The target was a lipoprotein from Granulicella, possibly just one domain of it, with this sequence: MRLTFALIPLAFLAGCTKPAPTPAPAQEATETYHYPPRPTVPAPPIKLFHQDEDTLTLTTIPNATDDQVAAILWQLHDTFRAHTFAALHLPQTFIDARHPKIWFHIYRGPKCANEKFTHGKYPCGAKYNGAGDYTLGSLNNPNYEEAALRHADGSETALWNPEAPPKP

The starting design was a 66-residue minibinder: MDFWEIRDAFDREDIEFMLKNYEEMLAKVKENPDHPAWKGQDLDALIAQYEEEIRNHREALAEKDR

The site on the target took in a strand running from Lys47 to Asp52, a patch at Thr60, Ile61 and Pro62, and a loop bearing Pro110, Lys111 and Asn114. It also reached His89 and the helical residues Phe94 and Arg98. The binder met this surface mainly with its second helix and the loops on either side, with some help from its third helix.

Each step below mutated the working design, meaning the best one so far, and was compared with it. All structures and binding effects are computed estimates that only experiments could confirm.

## Step 1: Phe17→Ser

The Phe17→Ser variant, modelled in complex with the target, appeared to be a much weaker binder. From the second helix, Phe17 had rested against the target's Pro110, Lys111 and Asn114. With serine, the binder could no longer be placed reliably. A proline ring and the carbon stem of a lysine both offer nonpolar surface, which a small, polar serine probably left uncovered.

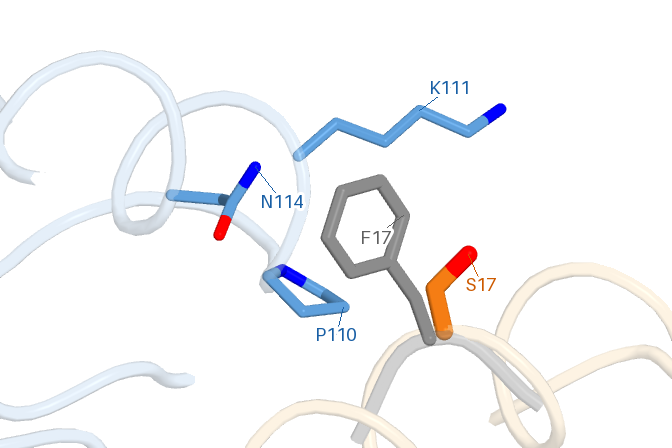
Phe17→Ser laid onto the earlier design's pose, with the old side chain in gray, the new one in orange, and the target's Pro110, Lys111 and Asn114 in blue. The close-ups each come from a single predicted structure, whose polar contacts are dashed; the text goes by what most predictions agree on, which may be fewer bonds.

## Step 2: Gln49→Asp

Carrying Gln49→Asp, the binder was predicted to bind far less well than the working design. Gln49, in the third helix, had formed a hydrogen bond with the backbone of the target's His89, and the variant had no dependable docking position. Aspartate is shorter, charged and normally unable to donate a hydrogen bond, any of which could have made it a poor substitute.

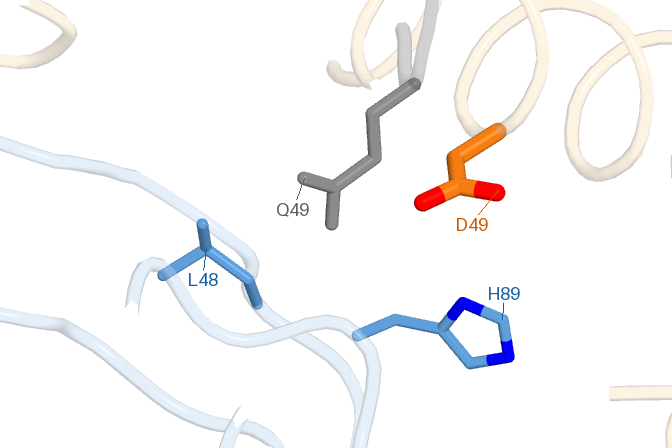
Gln49→Asp beside the target's Leu48 and His89.

## Step 3: Lys39→Gln

Predicted affinity following Lys39→Gln turned out about the same. This residue, in the loop after the second helix, was hydrogen-bonded to the target's Arg98 through its own backbone, and glutamine kept that bond. A backbone contact can survive a change of side chain, which likely explains the tolerance. With no clear gain, the working design kept lysine.

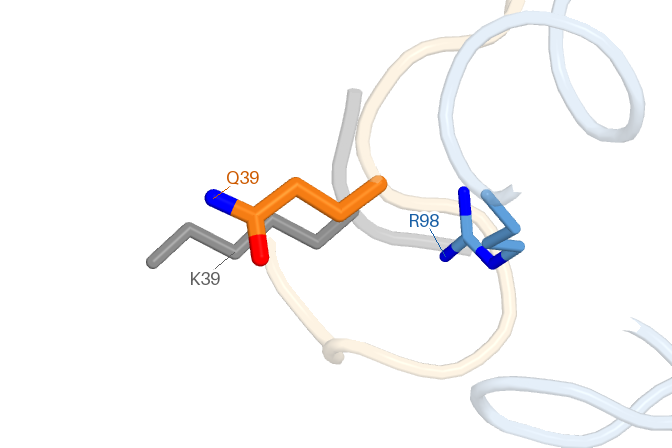
Lys39→Gln near the target's Arg98.

## Step 4: Phe10→Met

For Phe10→Met, the computed verdict on binding was strongly unfavorable. Phe10, in the loop before the second helix, had nestled against the target's Lys47, Thr60, Ile61 and Pro62. The methionine variant gave no trustworthy complex. Methionine is also hydrophobic, so the result suggested that this patch needed the broad, rigid shape of the ring as well.

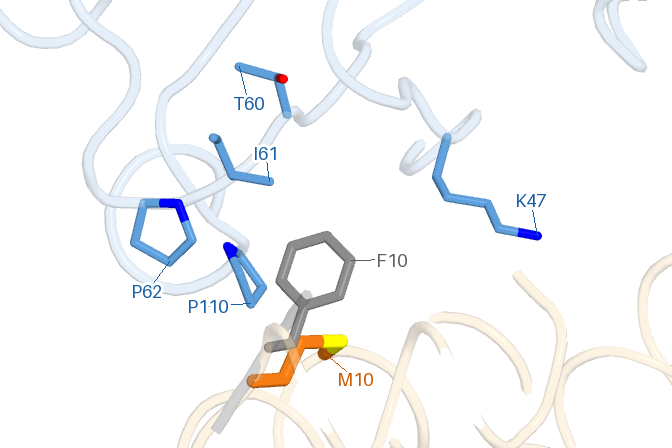
Phe10→Met among the target's Lys47, Thr60, Ile61, Pro62 and Pro110.

## Step 5: Tyr50→Arg

Consider Tyr50→Arg. It was predicted to hurt binding. The binder's Tyr50, in the third helix, had only grazed the target's Gln51, yet arginine left the binding position uncertain. So marginal a contact did not explain the loss, though the tyrosine may have helped support the binder's own fold.

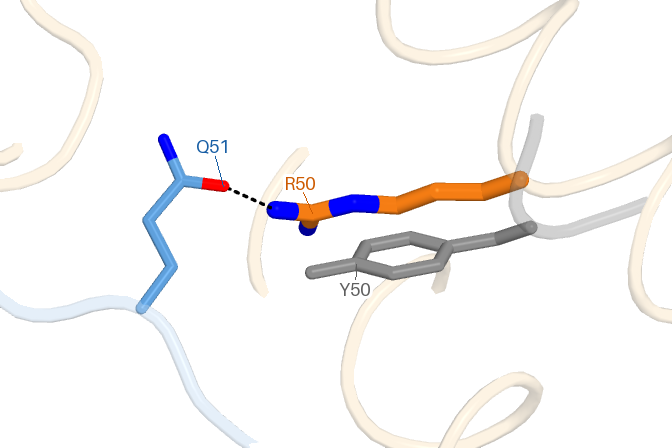
Tyr50→Arg next to the target's Gln51.

## Step 6: Phe17→Lys

Modelled with the target, the Phe17→Lys variant seemed a far weaker binder. No convincing arrangement replaced the packing of Phe17 against the target's Pro110, Lys111 and Asn114. Lysine is much longer than serine, but it would bring a positive charge close to the target's Lys111. Together, the two substitutions pointed to a preference for a nonpolar side chain.

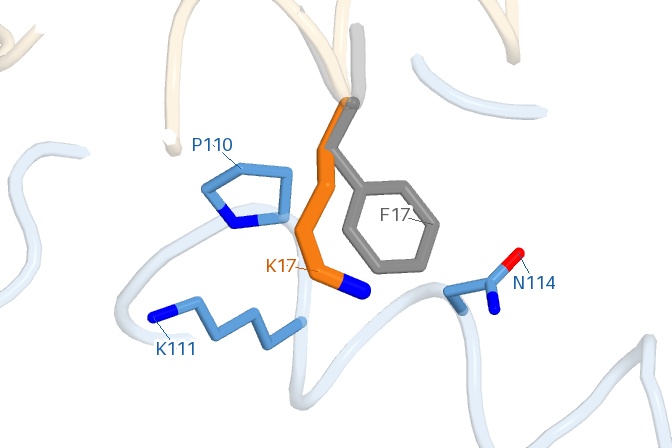
Phe17→Lys laid onto the earlier design's pose, facing the target's Pro110, Lys111 and Asn114.

## Step 7: Met25→Leu

With Met25→Leu, the binder's predicted binding was severely impaired. Met25, in the second helix, had lain against the target's His50, whereas the leucine variant could not be docked with confidence. The two residues are similar in size and hydrophobicity, so shape was the likelier cause. Leucine forks closer to the backbone and may not fit where a slender, flexible chain does.

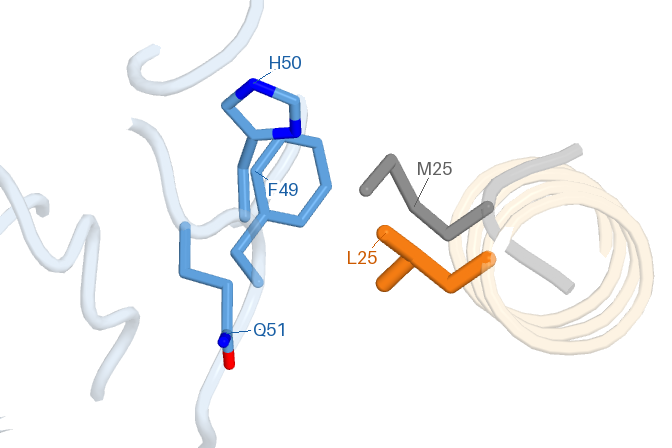
Met25→Leu beside the target's Phe49, His50 and Gln51.

## Step 8: Ala9→Arg and Ala37→Thr

Computed affinity after Ala9→Arg and Ala37→Thr came out much lower. Ala9, in the first helix, had just brushed the target's Ile61 and Pro62. Ala37, in a loop, had touched the target's Asp52 and made a backbone hydrogen bond to its Gln51. The variant had no reliable placement. Arginine may have been ill suited to a nonpolar patch, or threonine may have crowded the loop, but the two effects could not be separated.

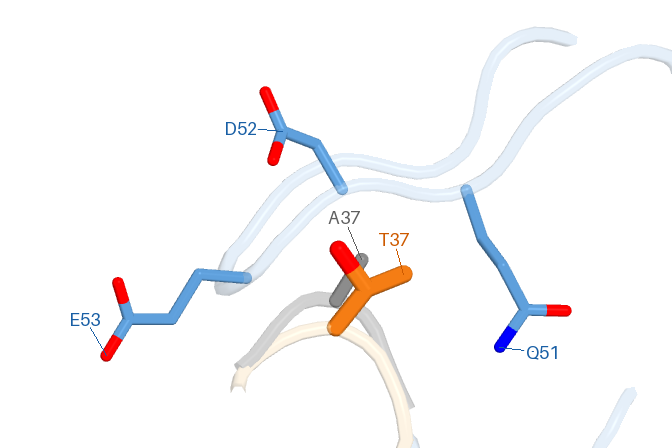
Ala37→Thr with the target's Gln51, Asp52 and Glu53.

## Step 9: Tyr22→Arg and Glu53→Asp

For Tyr22→Arg together with Glu53→Asp, the predicted effect on binding was very unfavorable. Both binder residues had engaged the target's Lys47: Tyr22 by packing from the second helix, and Glu53 by a salt bridge from the third. Tyr22 had also hydrogen-bonded to the backbone of the target's Leu48. The variant's position on the target was unresolved. Arginine could repel the lysine and aspartate could fall short of it, so either mutation might have been responsible.

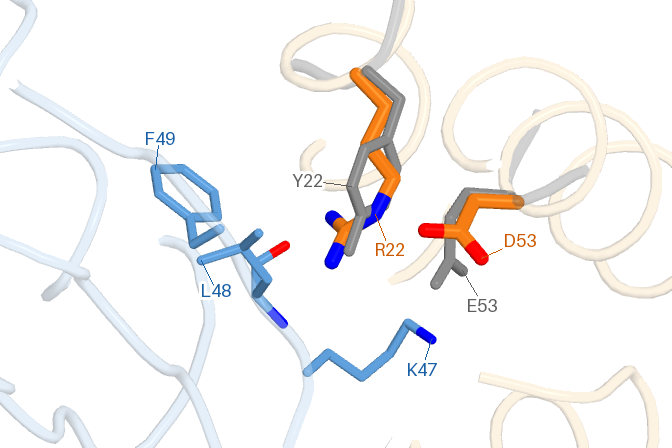
Tyr22→Arg and Glu53→Asp laid onto the earlier design's pose, near the target's Lys47, Leu48 and Phe49.

## Step 10: Asp14→Glu

Take Asp14→Glu. It was computed to harm binding greatly. Asp14, in the second helix, had sat against the target's Pro110 and formed a salt bridge with its Lys111. Glutamate preserved the charge but yielded no credible complex. Its extra methylene group presumably made it too long for this spot.

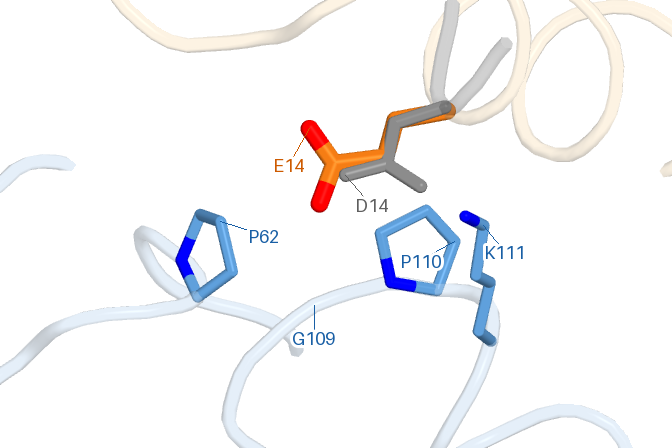
Asp14→Glu near the target's Pro62, Gly109, Pro110 and Lys111.

## Step 11: Asp42→Ser

The Asp42→Ser variant, modelled against the target, appeared to be a much stronger binder and became the working design. Asp42, in the loop before the third helix, had made only glancing contact with the target's Thr93, and serine made no lasting contact at all. The contacts therefore did not account for the gain. Removing a charge or altering the loop's preferred shape may have helped indirectly.

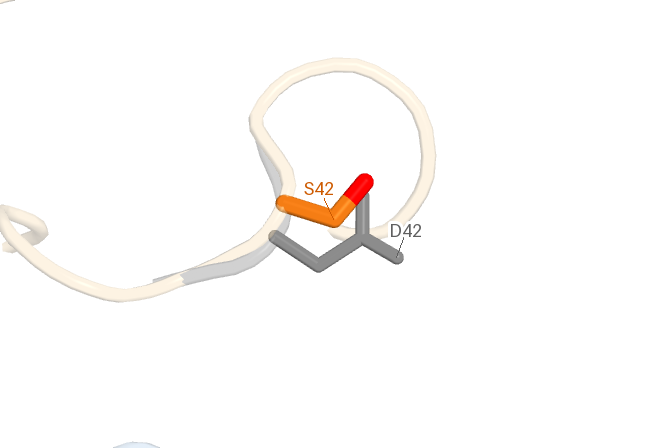
Asp42→Ser, with no target residue close enough to be drawn.

## Step 12: Gln41→Glu

Carrying Gln41→Glu, the binder was expected to bind far more weakly than the new working design. Gln41, in the same loop, had hydrogen-bonded to the target's Gln51 and leaned on its Phe94. Glutamate kept the packing but lost the hydrogen bond. The two side chains are nearly identical in shape, so the likely cause was trading a neutral amide, which can donate a hydrogen bond, for a charged carboxylate, which cannot.

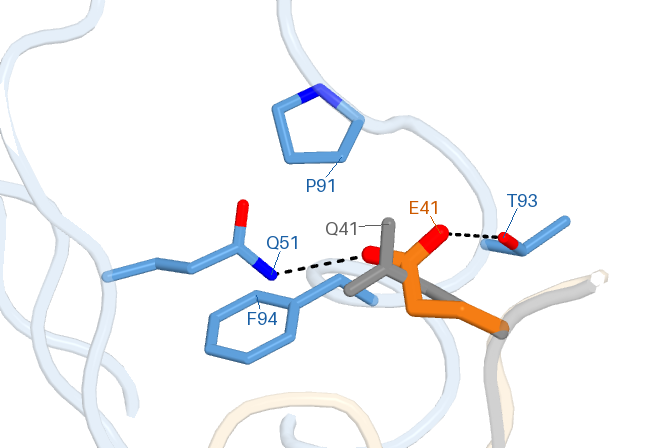
Gln41→Glu among the target's Gln51, Pro91, Thr93 and Phe94.

## Step 13: Phe17→Asp and Asn21→Ile

Predicted affinity following Phe17→Asp and Asn21→Ile fell steeply. In the working design, Phe17 had pressed against the target's Lys111, while Asn21, one helical turn along, had touched the target's Phe49 and hydrogen-bonded to its backbone. No dependable complex emerged for the variant. Aspartate removed nonpolar surface, and an isoleucine side chain cannot form hydrogen bonds, so both were plausible contributors.

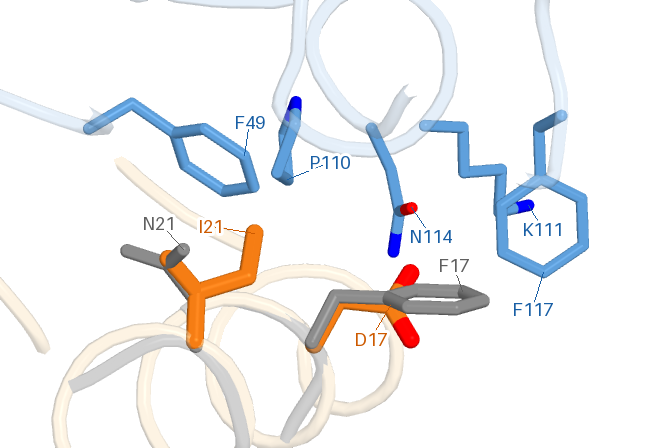
Phe17→Asp and Asn21→Ile laid onto the earlier design's pose, with the target's Phe49, Pro110, Lys111, Asn114 and Phe117.

## Step 14: Asp14→Glu with Ser42 in place

For Asp14→Glu on this newer background, the computed verdict on binding was again strongly unfavorable. Here Asp14 had rested on the target's Pro110 without the salt bridge to Lys111, yet glutamate still left the binder without a reliable placement. This strengthened the inference that the position depended on a short side chain and that charge alone was not enough.

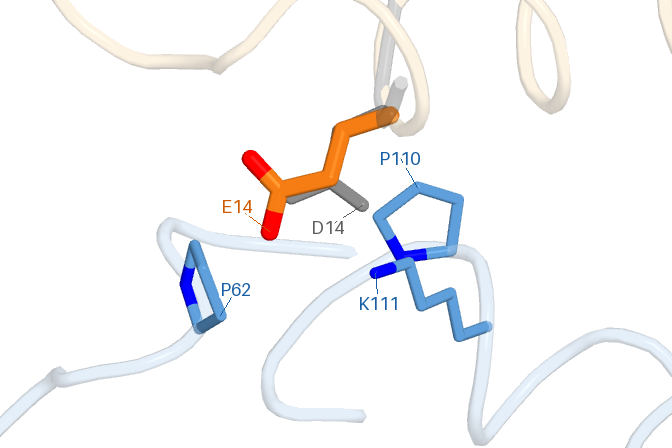
Asp14→Glu beside the target's Pro62, Pro110 and Lys111.

## Step 15: Glu13→Ala and Gln41→Arg

Now consider Glu13→Ala with Gln41→Arg. The pair was predicted to weaken binding greatly. Glu13, in the second helix, had packed and formed a salt bridge with the target's Lys111, whereas alanine made no steady contact. Arg41 kept the hydrogen bond to the target's Gln51 but lay against Pro91 instead of Phe94. The binder's Met18 also lost contact with the target's Lys47. Either the missing salt bridge or the shifted packing could have mattered, and neither mutation was tried alone.

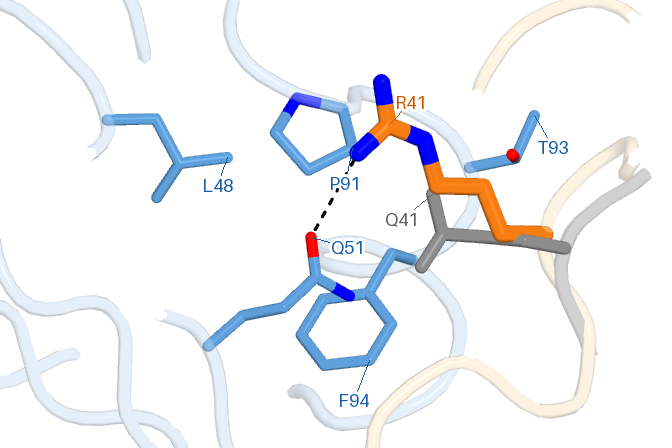
Gln41→Arg with the target's Leu48, Gln51, Pro91, Thr93 and Phe94.

## Step 16: Ala9→Leu and Met25→Gln

The variant with Ala9→Leu and Met25→Gln, modelled in complex, seemed a stronger binder, and both mutations joined Ser42 in the working design. Ala9 had scarcely reached the target's Ile61, but leucine settled against both Ile61 and Pro45, a good chemical match for these nonpolar residues. Gln25 only skimmed the target's Phe49 and His50, where methionine had packed against His50. Elsewhere, the binder's Asp11 gained a salt bridge to the target's Lys111.

The added packing at position 9 was an appealing explanation, though neither mutation could be credited alone. Glutamine's chain is slender and flexible like methionine's, which may be why position 25 accepted it after rejecting leucine.

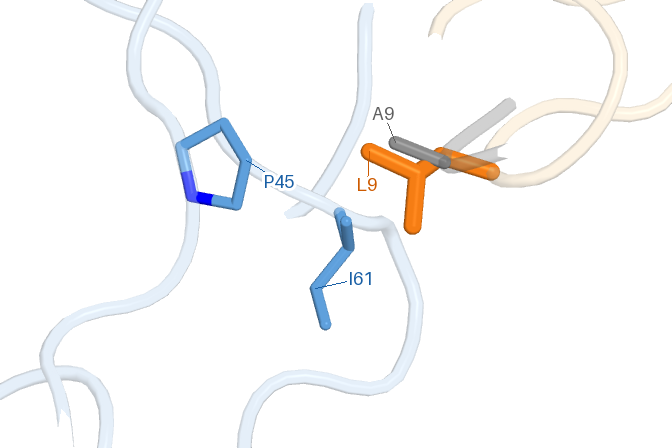
Ala9→Leu next to the target's Pro45 and Ile61.

## Step 17: Phe17→Ile

With Phe17→Ile, the binder's predicted binding improved, and the mutation was carried forward. Phe17 had by now been lying against the target's Lys111, Asn114 and Tyr122, whereas isoleucine packed against Pro110 and Lys111. Unlike serine, lysine and aspartate, it kept the position nonpolar, which suggested that hydrophobic bulk mattered more than an aromatic ring.

The wider interface shifted too. The binder's Ile6 reached the target's Lys47, and its Met18 and Tyr22 gained packing against the target's Phe49. In exchange, the binder's Phe10, Asp11 and Met18 lost their contacts with Pro110, Lys111 and Lys47, respectively. The more compact side chain may have let the helix seat itself better.

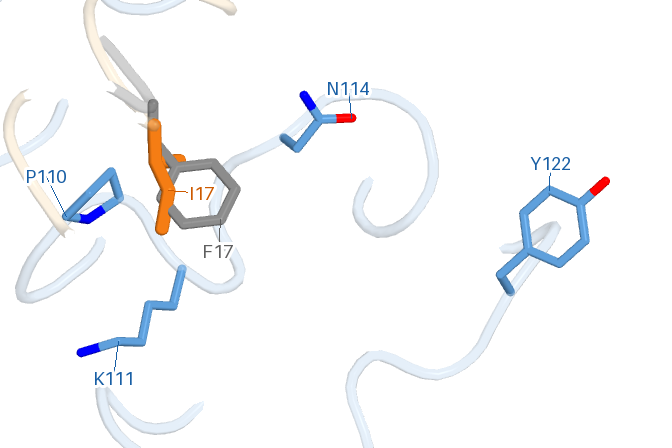
Phe17→Ile with the target's Pro110, Lys111, Asn114 and Tyr122.

## Step 18: Leu46→Phe

Computed affinity after Leu46→Phe turned out lower, so leucine stayed. Leu46, in the third helix, had been in faint contact with the target's Leu48 and Gln51, and phenylalanine packed against Gln51. The binder's Phe10 regained the target's Pro110, while Asp11 formed a salt bridge and Asp14 packed with its Lys111. However, the contacts of Ile6 with Lys47, and of Met18 and Tyr22 with Phe49, disappeared. The larger ring may have nudged the binder out of its better seating, at a cost the new contacts did not repay.

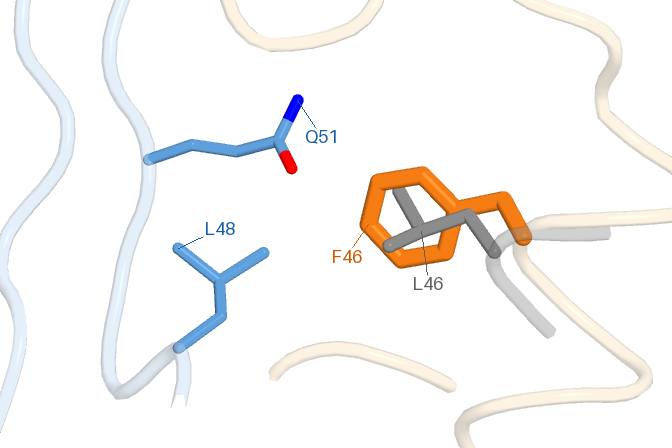
Leu46→Phe beside the target's Leu48 and Gln51.

## The resulting design

The best design overall carried Ala9→Leu, Phe17→Ile, Met25→Gln and Asp42→Ser. It was predicted to bind far better than the starting design, with a confidently modelled interface.

Its sequence was: MDFWEIRDLFDREDIEIMLKNYEEQLAKVKENPDHPAWKGQSLDALIAQYEEEIRNHREALAEKDR

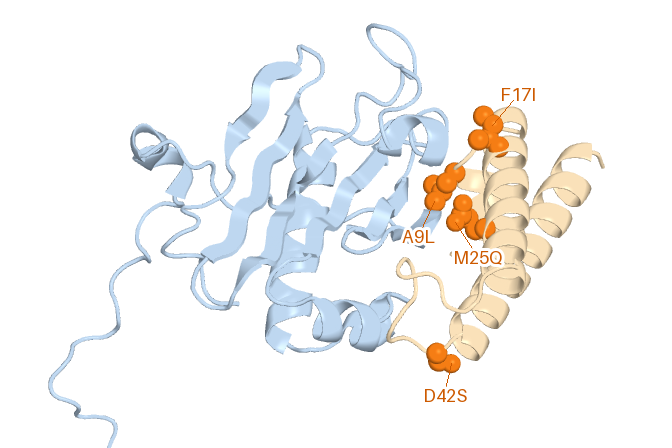
The whole final complex, with the target in pale blue, the binder in pale orange, and the side chains that differ from the start as orange spheres.

## What the predictions favored

The predictions favored nonpolar side chains against the target's proline-containing patches. The binder's Phe10 covered the target's Thr60, Ile61 and Pro62, with Leu9 beside it on Pro45 and Ile61. Position 17 suited a hydrophobic residue, preferably isoleucine, against Pro110 and Lys111, and position 14 a short aspartate. Met18 and Tyr22 packed against the target's Phe49.

Polar contacts appeared to need the right reach and chemistry. The binder's Asn21 and Tyr22 bonded to the backbone of the target's strand, and its Glu53 paired with the target's Lys47, although these three were only mutated in pairs. Glutamine was favored at binder positions 41 and 49, facing the target's Gln51 and His89. In the final model, the binder's Gln25 touched the target's His50 and, along with Lys28, engaged its Glu115. The binder's loop from Pro36 to Gly40 held on largely through its backbone, and serine was strongly preferred to aspartate at position 42 for reasons the contacts did not reveal.

The predictions argued against polar or charged residues at binder position 17, acidic replacements at 41 and 49, arginine at 50 and phenylalanine at 46. They also warned against trusting a conservative swap: methionine at 10, glutamate at 14 and leucine at 25 each kept the general chemistry but changed the shape, and each was predicted to bind far worse.